Engineer: The binder covers a surface of helices, loops and a strand on a DUF4286 family protein from Lactococcus. It is a 90-residue minibinder that makes contact through its first and third helices.

The target sequence is: MKKYLVSFEHSNETNNQLHVQLRSKLENLSHNSWIQLFPNSVVIKTDVKSIDDLYSELLPEAEQLRLFIAEFVDIKTNEPRANLMLDKYDY

The starting binder is: GEAERKKRRNERWSQKFSEVTQNFEGLGEFVAQLERDAEEIKGDPDDVAKMKHMIQNLLVHIEEAEKTAPPDLAARLAEARRALKALLAQ

Predicted complex (target, then binder):
Amino acid sequence: MKKYLVSFEHSNETNNQLHVQLRSKLENLSHNSWIQLFPNSVVIKTDVKSIDDLYSELLPEAEQLRLFIAEFVDIKTNEPRANLMLDKYDY
Amino acid sequence: GEAERKKRRNERWSQKFSEVTQNFEGLGEFVAQLERDAEEIKGDPDDVAKMKHMIQNLLVHIEEAEKTAPPDLAARLAEARRALKALLAQ
């Protein structure tokens, strides 16, 4: 499986439902590996083969929100709760 | 239909998880919602697995916050932790 970080623009009154839909898609793609690191940042492990394929899976929501997708091998944070979850889910 | 109901429920879980992990406001209400939803999904192993994964994530946030929480918040966190662990045991 590949590991991805997806970060997206802050929710507001106009885009709140898009946030919910995007997050739910990420969770469903993750095979119960998703972790919310920050309110607008989620990591997943998934069978999706590339950043381009992941972006396509997140359409149409992804073209309606500003977002970043990064594939990563290693990840570092100073947030204790995030570190506990990264360790627990074997990232 | 059934697929649409599952989608809306999963979206509610995702939204509430995001909200309560910021400052734990509404945590008790979210736990009560999960208890009601657990009865509805009992016959669906995929939905049960999704709920349990979310509960495991939520427990990490709760247990970490309990270490430094003021007494009033610590009591609410401990109550939620016990209820969530009971849901995992089902």

Analyst: The structures and the effects on binding are all computed estimates, untested by experiment. Each mutant is compared with the baseline, the best design up to that point. Mutations are always in the binder, and I label target residues as such.

Engineer: Would Q15W+K50N+E64N be a stronger or a weaker candidate for binding?

Analyst: Weaker, the predictions suggest. In the baseline, Q15 on helix 1 rests against target V20. On helix 3, K50 hydrogen-bonds to target N28, and E64 lies against target R81 and L84. The mutant cannot be placed reliably, and no single mutation can be blamed.

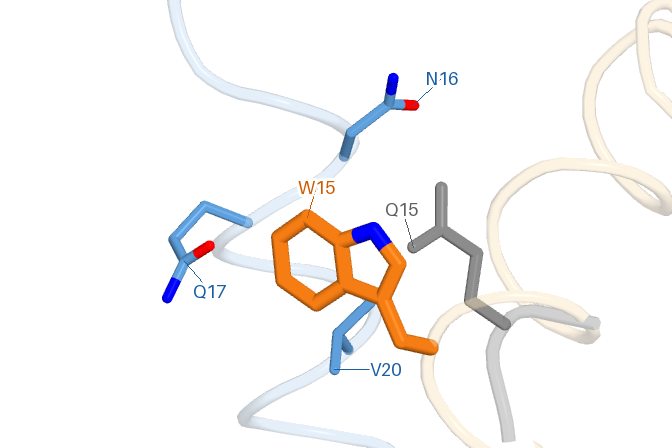
Q15W near target N16, Q17 and V20, with the old side chain gray, the new one orange and target residues blue. Only one of the repeated predictions is pictured each time, with dashes for its possible hydrogen bonds; some don't hold up in repeat predictions, and the text doesn't count them.

Engineer: Is F24L an upgrade?

Analyst: More of a predicted sidegrade, so F24 stays. This loop residue only grazes target R81, and leucine makes no lasting contact. A few contacts disappear elsewhere, including the hydrogen bond from S14 to target R23, at no evident cost.

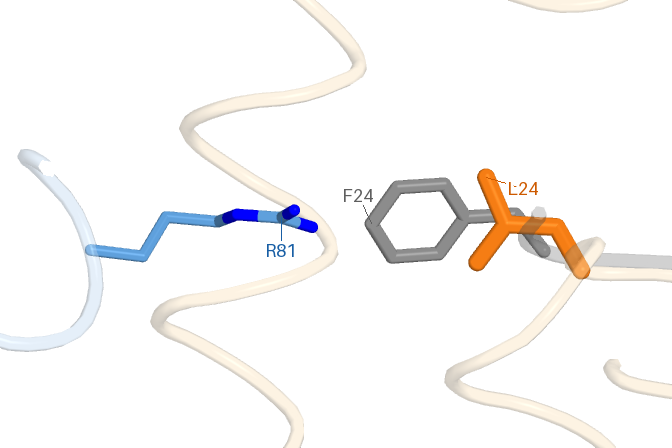
F24L beside target R81.

Engineer: Is E11Y+M54E likely to strengthen binding?

Analyst: No, it is expected to weaken it. E11 on helix 1 normally touches target V20, and M54 on helix 3 touches target W34. A charge may suit that tryptophan less than methionine does, but the mutant's placement is uncertain and the two effects can't be separated.

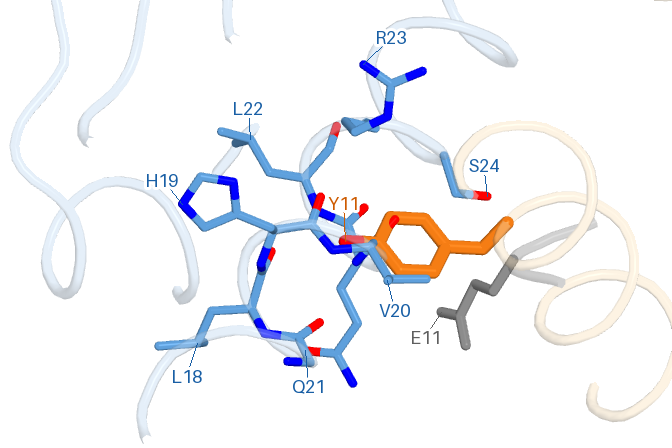
E11Y overlaid on the baseline pose, near target V20, Q21 and S24.

Engineer: Before I put E11R+H53Q on the order sheet, does it hurt binding?

Analyst: Yes, predicted binding suffers. E11R reverses a charge beside target V20. H53Q removes a helix 3 ring that nestles among target N32, S33, W34 and Y89 and hydrogen-bonds to the backbone there. No dependable pose emerges to show which matters more.

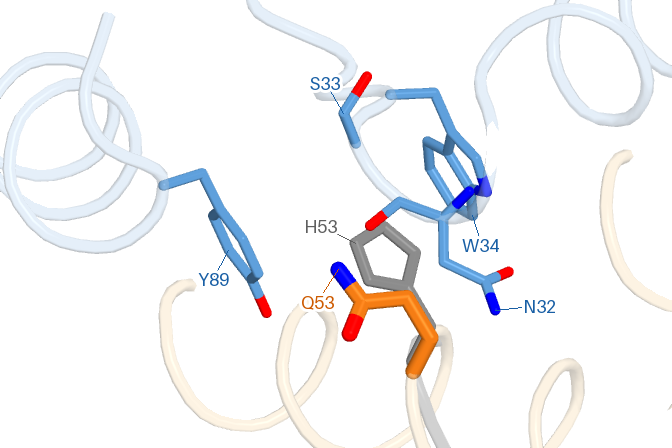
H53Q overlaid on the baseline pose, with target N32, S33, W34 and Y89.

Engineer: Is binding lower or higher after F17V?

Analyst: Lower, as modelled. F17 on helix 1 lies against target W34 and Q36, and with valine the binder has no clear position. The short side chain probably cannot span what the ring covers.

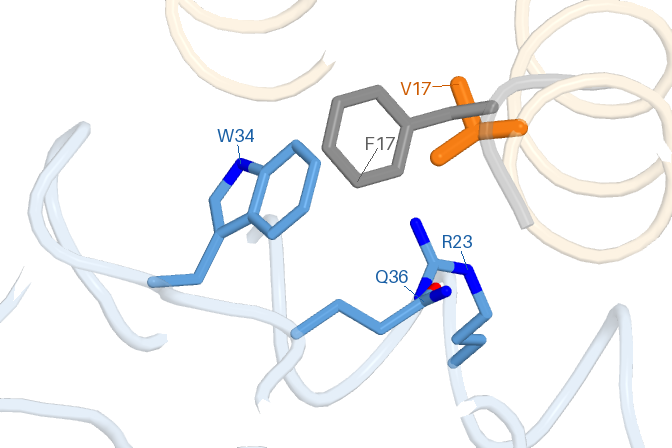
F17V with target R23, W34 and Q36.

Engineer: Would F17R+H53F make a stronger or a weaker candidate?

Analyst: Neither; it is predicted to be equivalent, and the baseline stands. R17 still reaches target W34, hydrogen-bonds to target Q36 and forms a salt bridge with target E27, though it sits near the like charge of target R23. F53 keeps histidine's neighbors without its backbone hydrogen bonds. Gains and losses may cancel.

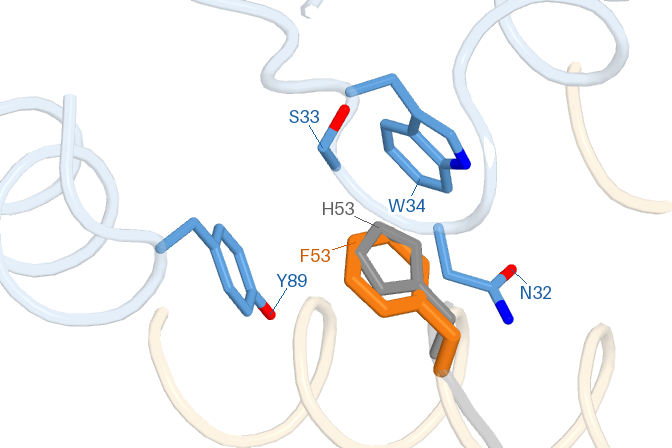
H53F among target N32, S33, W34 and Y89.

Engineer: Is S18Y an upgrade?

Analyst: Yes, a predicted upgrade, and it enters the baseline. Serine on helix 1 hydrogen-bonds to target Q36, whereas tyrosine reaches target N15, R23 and P39. The broader contact seems to outweigh the lost bond.

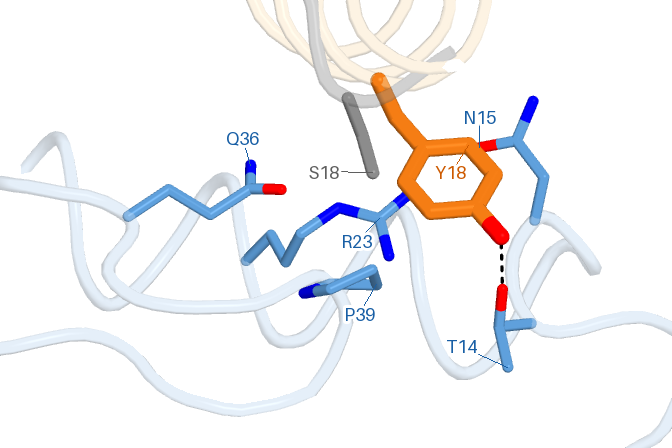
S18Y with target N15, R23, Q36 and P39.

Engineer: Is E11S likely to strengthen binding?

Analyst: No, the prediction is weaker binding. Glutamate leans on target V20, while the serine mutant has no trustworthy pose. This time position 11 is isolated, though either its length or its charge could be what counts.

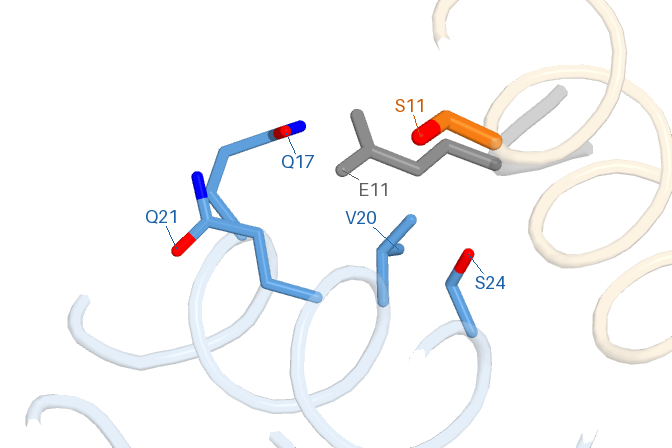
E11S near target Q17, V20, Q21 and S24.

Engineer: Before I order H61Y, does it hurt binding?

Analyst: No, it is predicted to help, and it is carried forward. Histidine on helix 3 already touches and hydrogen-bonds to target R81. Tyrosine does both and adds hydrogen bonds to the backbone and side chain of target Q36, presumably because its hydroxyl reaches as far as the strand.

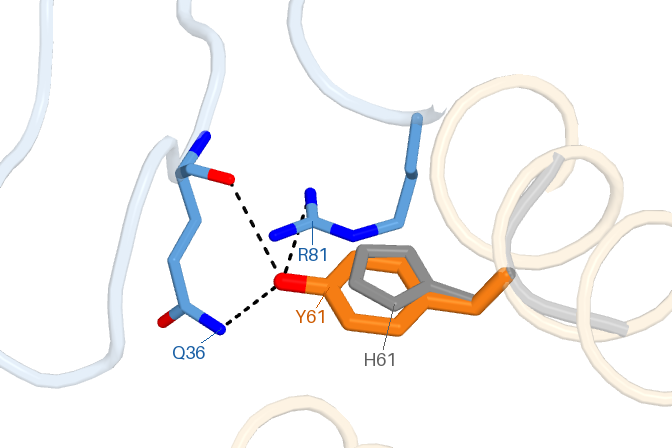
H61Y with target Q36 and R81.

Engineer: Is binding lower or higher after F17Y+M54G+E64T?

Analyst: Lower, by prediction. Y17 keeps target W34 but loses target Q36, G54 hardly reaches target W34, and T64 keeps target R81 but loses target L84. Y61 also gives up hydrogen bonds to target Q36 and R81. Any of these losses could contribute.

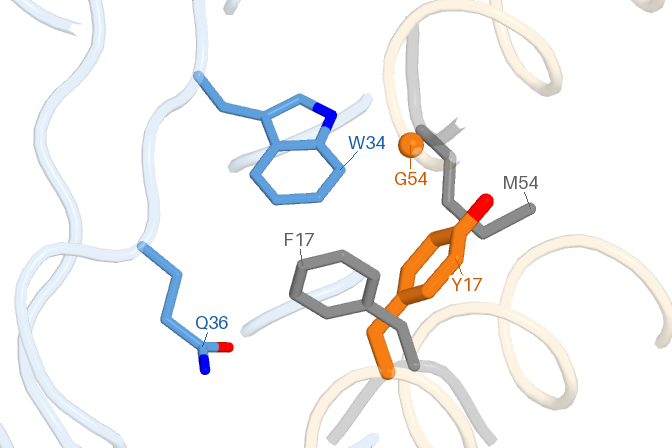
F17Y+M54G beside target W34 and Q36.

Engineer: Would Y18L+E25D+Q56D be a stronger or a weaker candidate?

Analyst: Neither; predicted binding is similar, so it isn't kept. Y18 now contacts target T14, N15, R23 and P39, and leucine retains only the proline. On helix 3, D56 turns glutamine's contact with target K88 into a salt bridge, which may compensate. Loop position 25 has no stable contact either way.

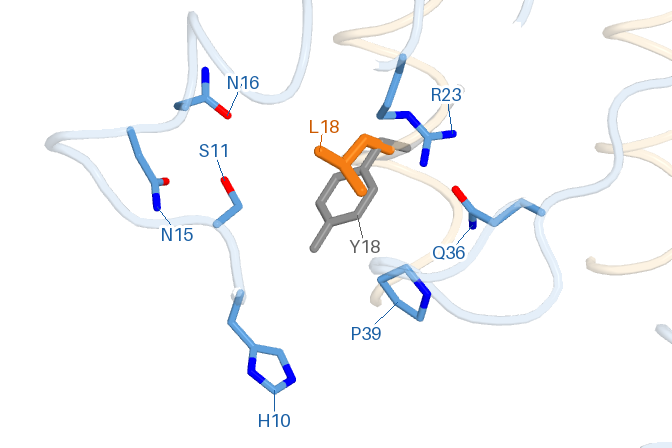
Y18L near target N15, R23, Q36 and P39.

Engineer: Is Y18D an upgrade?

Analyst: No, a large predicted downgrade. It removes the ring and the hydroxyl that bonds to target T14, and the binder can no longer be placed with confidence. A short, charged side chain is probably costly to shield from water beside target P39.

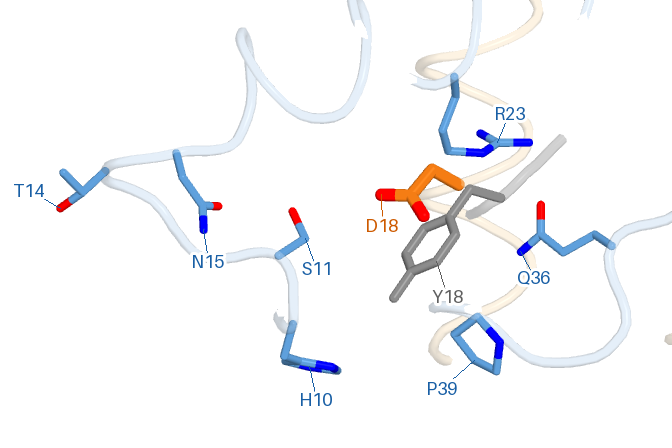
Y18D with target T14, N15, R23 and P39.

Engineer: Is Q56E+N57Q likely to strengthen binding?

Analyst: Yes, by a wide predicted margin, and both join the baseline. E56, like glutamine, touches target K88 and hydrogen-bonds to target Y89, but adds a charge that complements the lysine. Q57, one carbon longer than asparagine, keeps the bond to the backbone of target W34 and adds one to that of target Q36. Either or both could explain the gain.

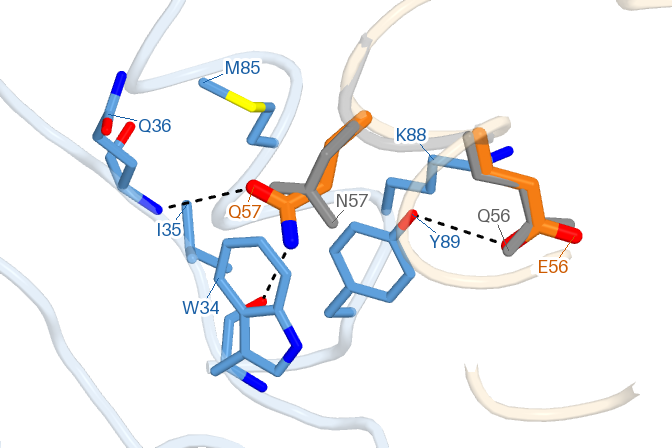
Q56E+N57Q with target W34, Q36, M85, K88 and Y89.

Engineer: Before E56K goes on the order sheet, does it hurt binding?

Analyst: Yes, modelled binding suffers badly. Lysine only brushes target K88 and Y89, losing the hydrogen bond to the latter, and Y61 loses a bond to target Q36. Repulsion between the two lysines is a plausible cause.

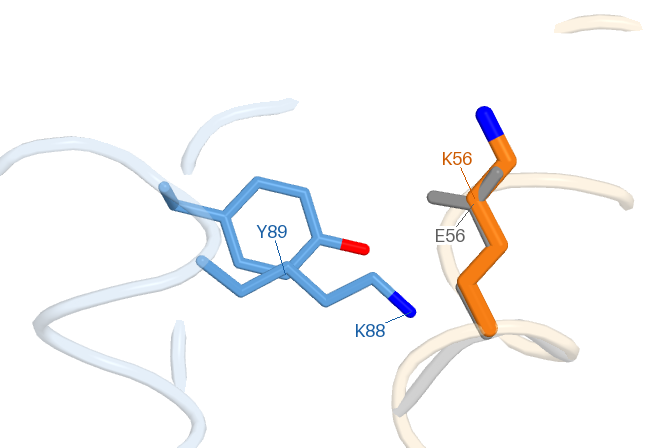
E56K beside target K88 and Y89.

Engineer: Is binding lower or higher after N10Y+E11D?

Analyst: Lower, as computed. Position 10 on helix 1 skims target S24 and N28 before and after. D11 keeps the contact with target V20 and even adds hydrogen bonds to target Q21 and S24, so the contacts don't explain the decline.

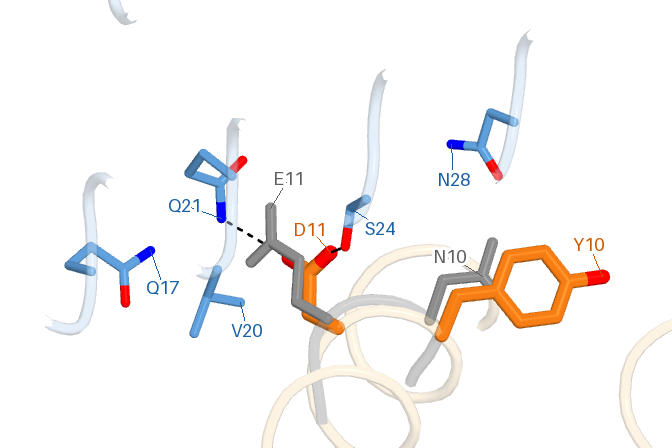
N10Y+E11D near target V20, Q21, S24 and N28.

Engineer: Would N10R be a stronger or a weaker candidate?

Analyst: Neither; it looks equivalent in the predictions, so the baseline is unchanged. The longer arginine gains a hydrogen bond to target N28 while K50 loses its own, which looks like an even trade.

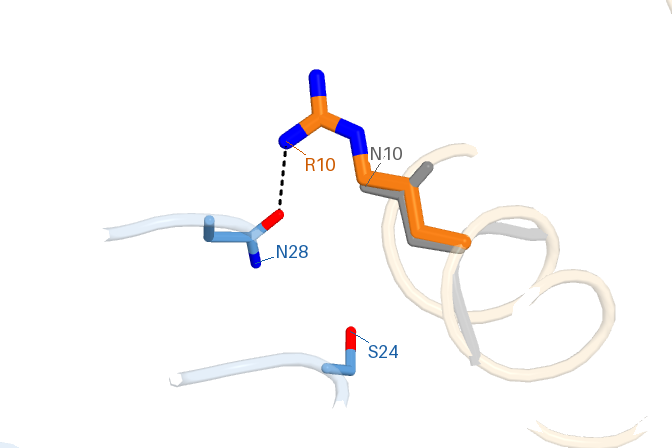
N10R with target S24 and N28.

Engineer: Is P70G an upgrade?

Analyst: No, a sidegrade in predicted binding, and it isn't adopted. Glycine generally makes a loop more flexible than proline does, but neither engages the target persistently from this loop.

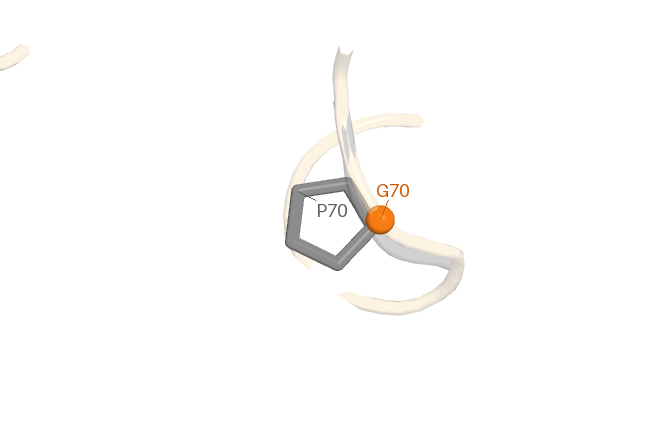
P70G, with no target residue close enough to draw.

Engineer: Is Q15V+F17I likely to strengthen binding?

Analyst: No, it is expected to weaken it greatly. V15 preserves the contact with target V20 and the backbone hydrogen bond to target N15. I17 touches target W34 but misses target Q36, and both T21 and Y61 lose hydrogen bonds to that glutamine. This echoes F17V, although Q15V may contribute.

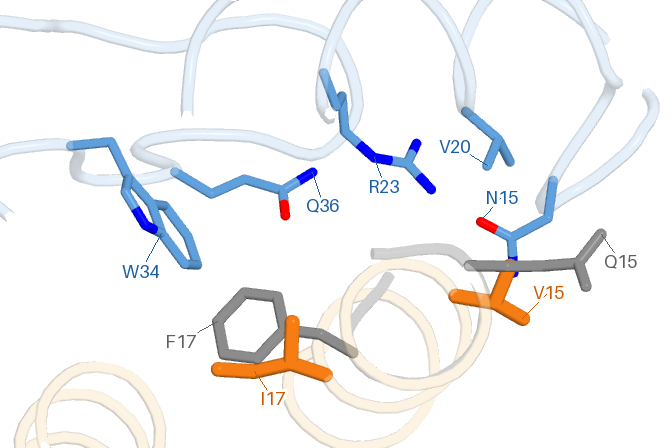
Q15V+F17I with target N15, V20, W34 and Q36.

Engineer: Is binding lower or higher after N10R+Q15E+K50A?

Analyst: Higher, by prediction, and all three are kept. R10 takes over the hydrogen bond to target N28 from K50, while A50 just grazes target N32. E15 retains glutamine's contacts with target N15 and V20. N10R alone is neutral, so the gain seems to need at least one of the others, but the contacts don't show why.

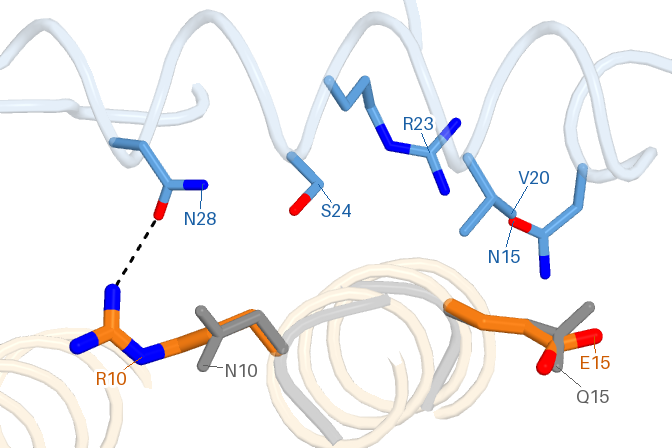
N10R+Q15E near target N15, V20, R23 and N28.

Engineer: Which design comes out best overall?

Analyst: The one carrying N10R+Q15E+S18Y+K50A+Q56E+N57Q+H61Y. It has a confidently modelled interface and is predicted to bind far better than the start.

Its sequence is: GEAERKKRRRERWSEKFYEVTQNFEGLGEFVAQLERDAEEIKGDPDDVAAMKHMIEQLLVYIEEAEKTAPPDLAARLAEARRALKALLAQ

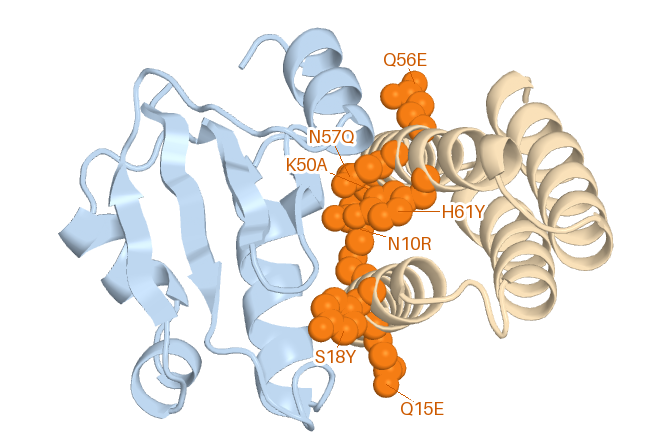
The whole final complex, with the target pale blue, the binder pale orange and side chains that differ from the start as orange spheres.

Engineer: What does this target want from a binder?

Analyst: The predictions favor side chains from both helices converging on target W34 and Q36. On helix 1, position 17 should reach both, as phenylalanine does; arginine also manages it alongside H53F. Position 18 favors tyrosine spread over target T14, N15, R23 and P39, with leucine tolerated in one combination. Position 11 does best as glutamate, since every mutant that replaces it fares worse.

On helix 3, they favor polar side chains long enough to hydrogen-bond to the target's strand backbone, namely Q57 and Y61, together with an acidic residue at 56 facing target K88. H53 and M54 against target W34, and V60 and E64 against target L84, complete the patch, though none is examined alone.

They argue against a beta-branched residue at 17, aspartate at 18 and lysine at 56. The lone loop mutations at 24 and 70 bring no predicted benefit, and extra hydrogen bonds do not by themselves make a better design.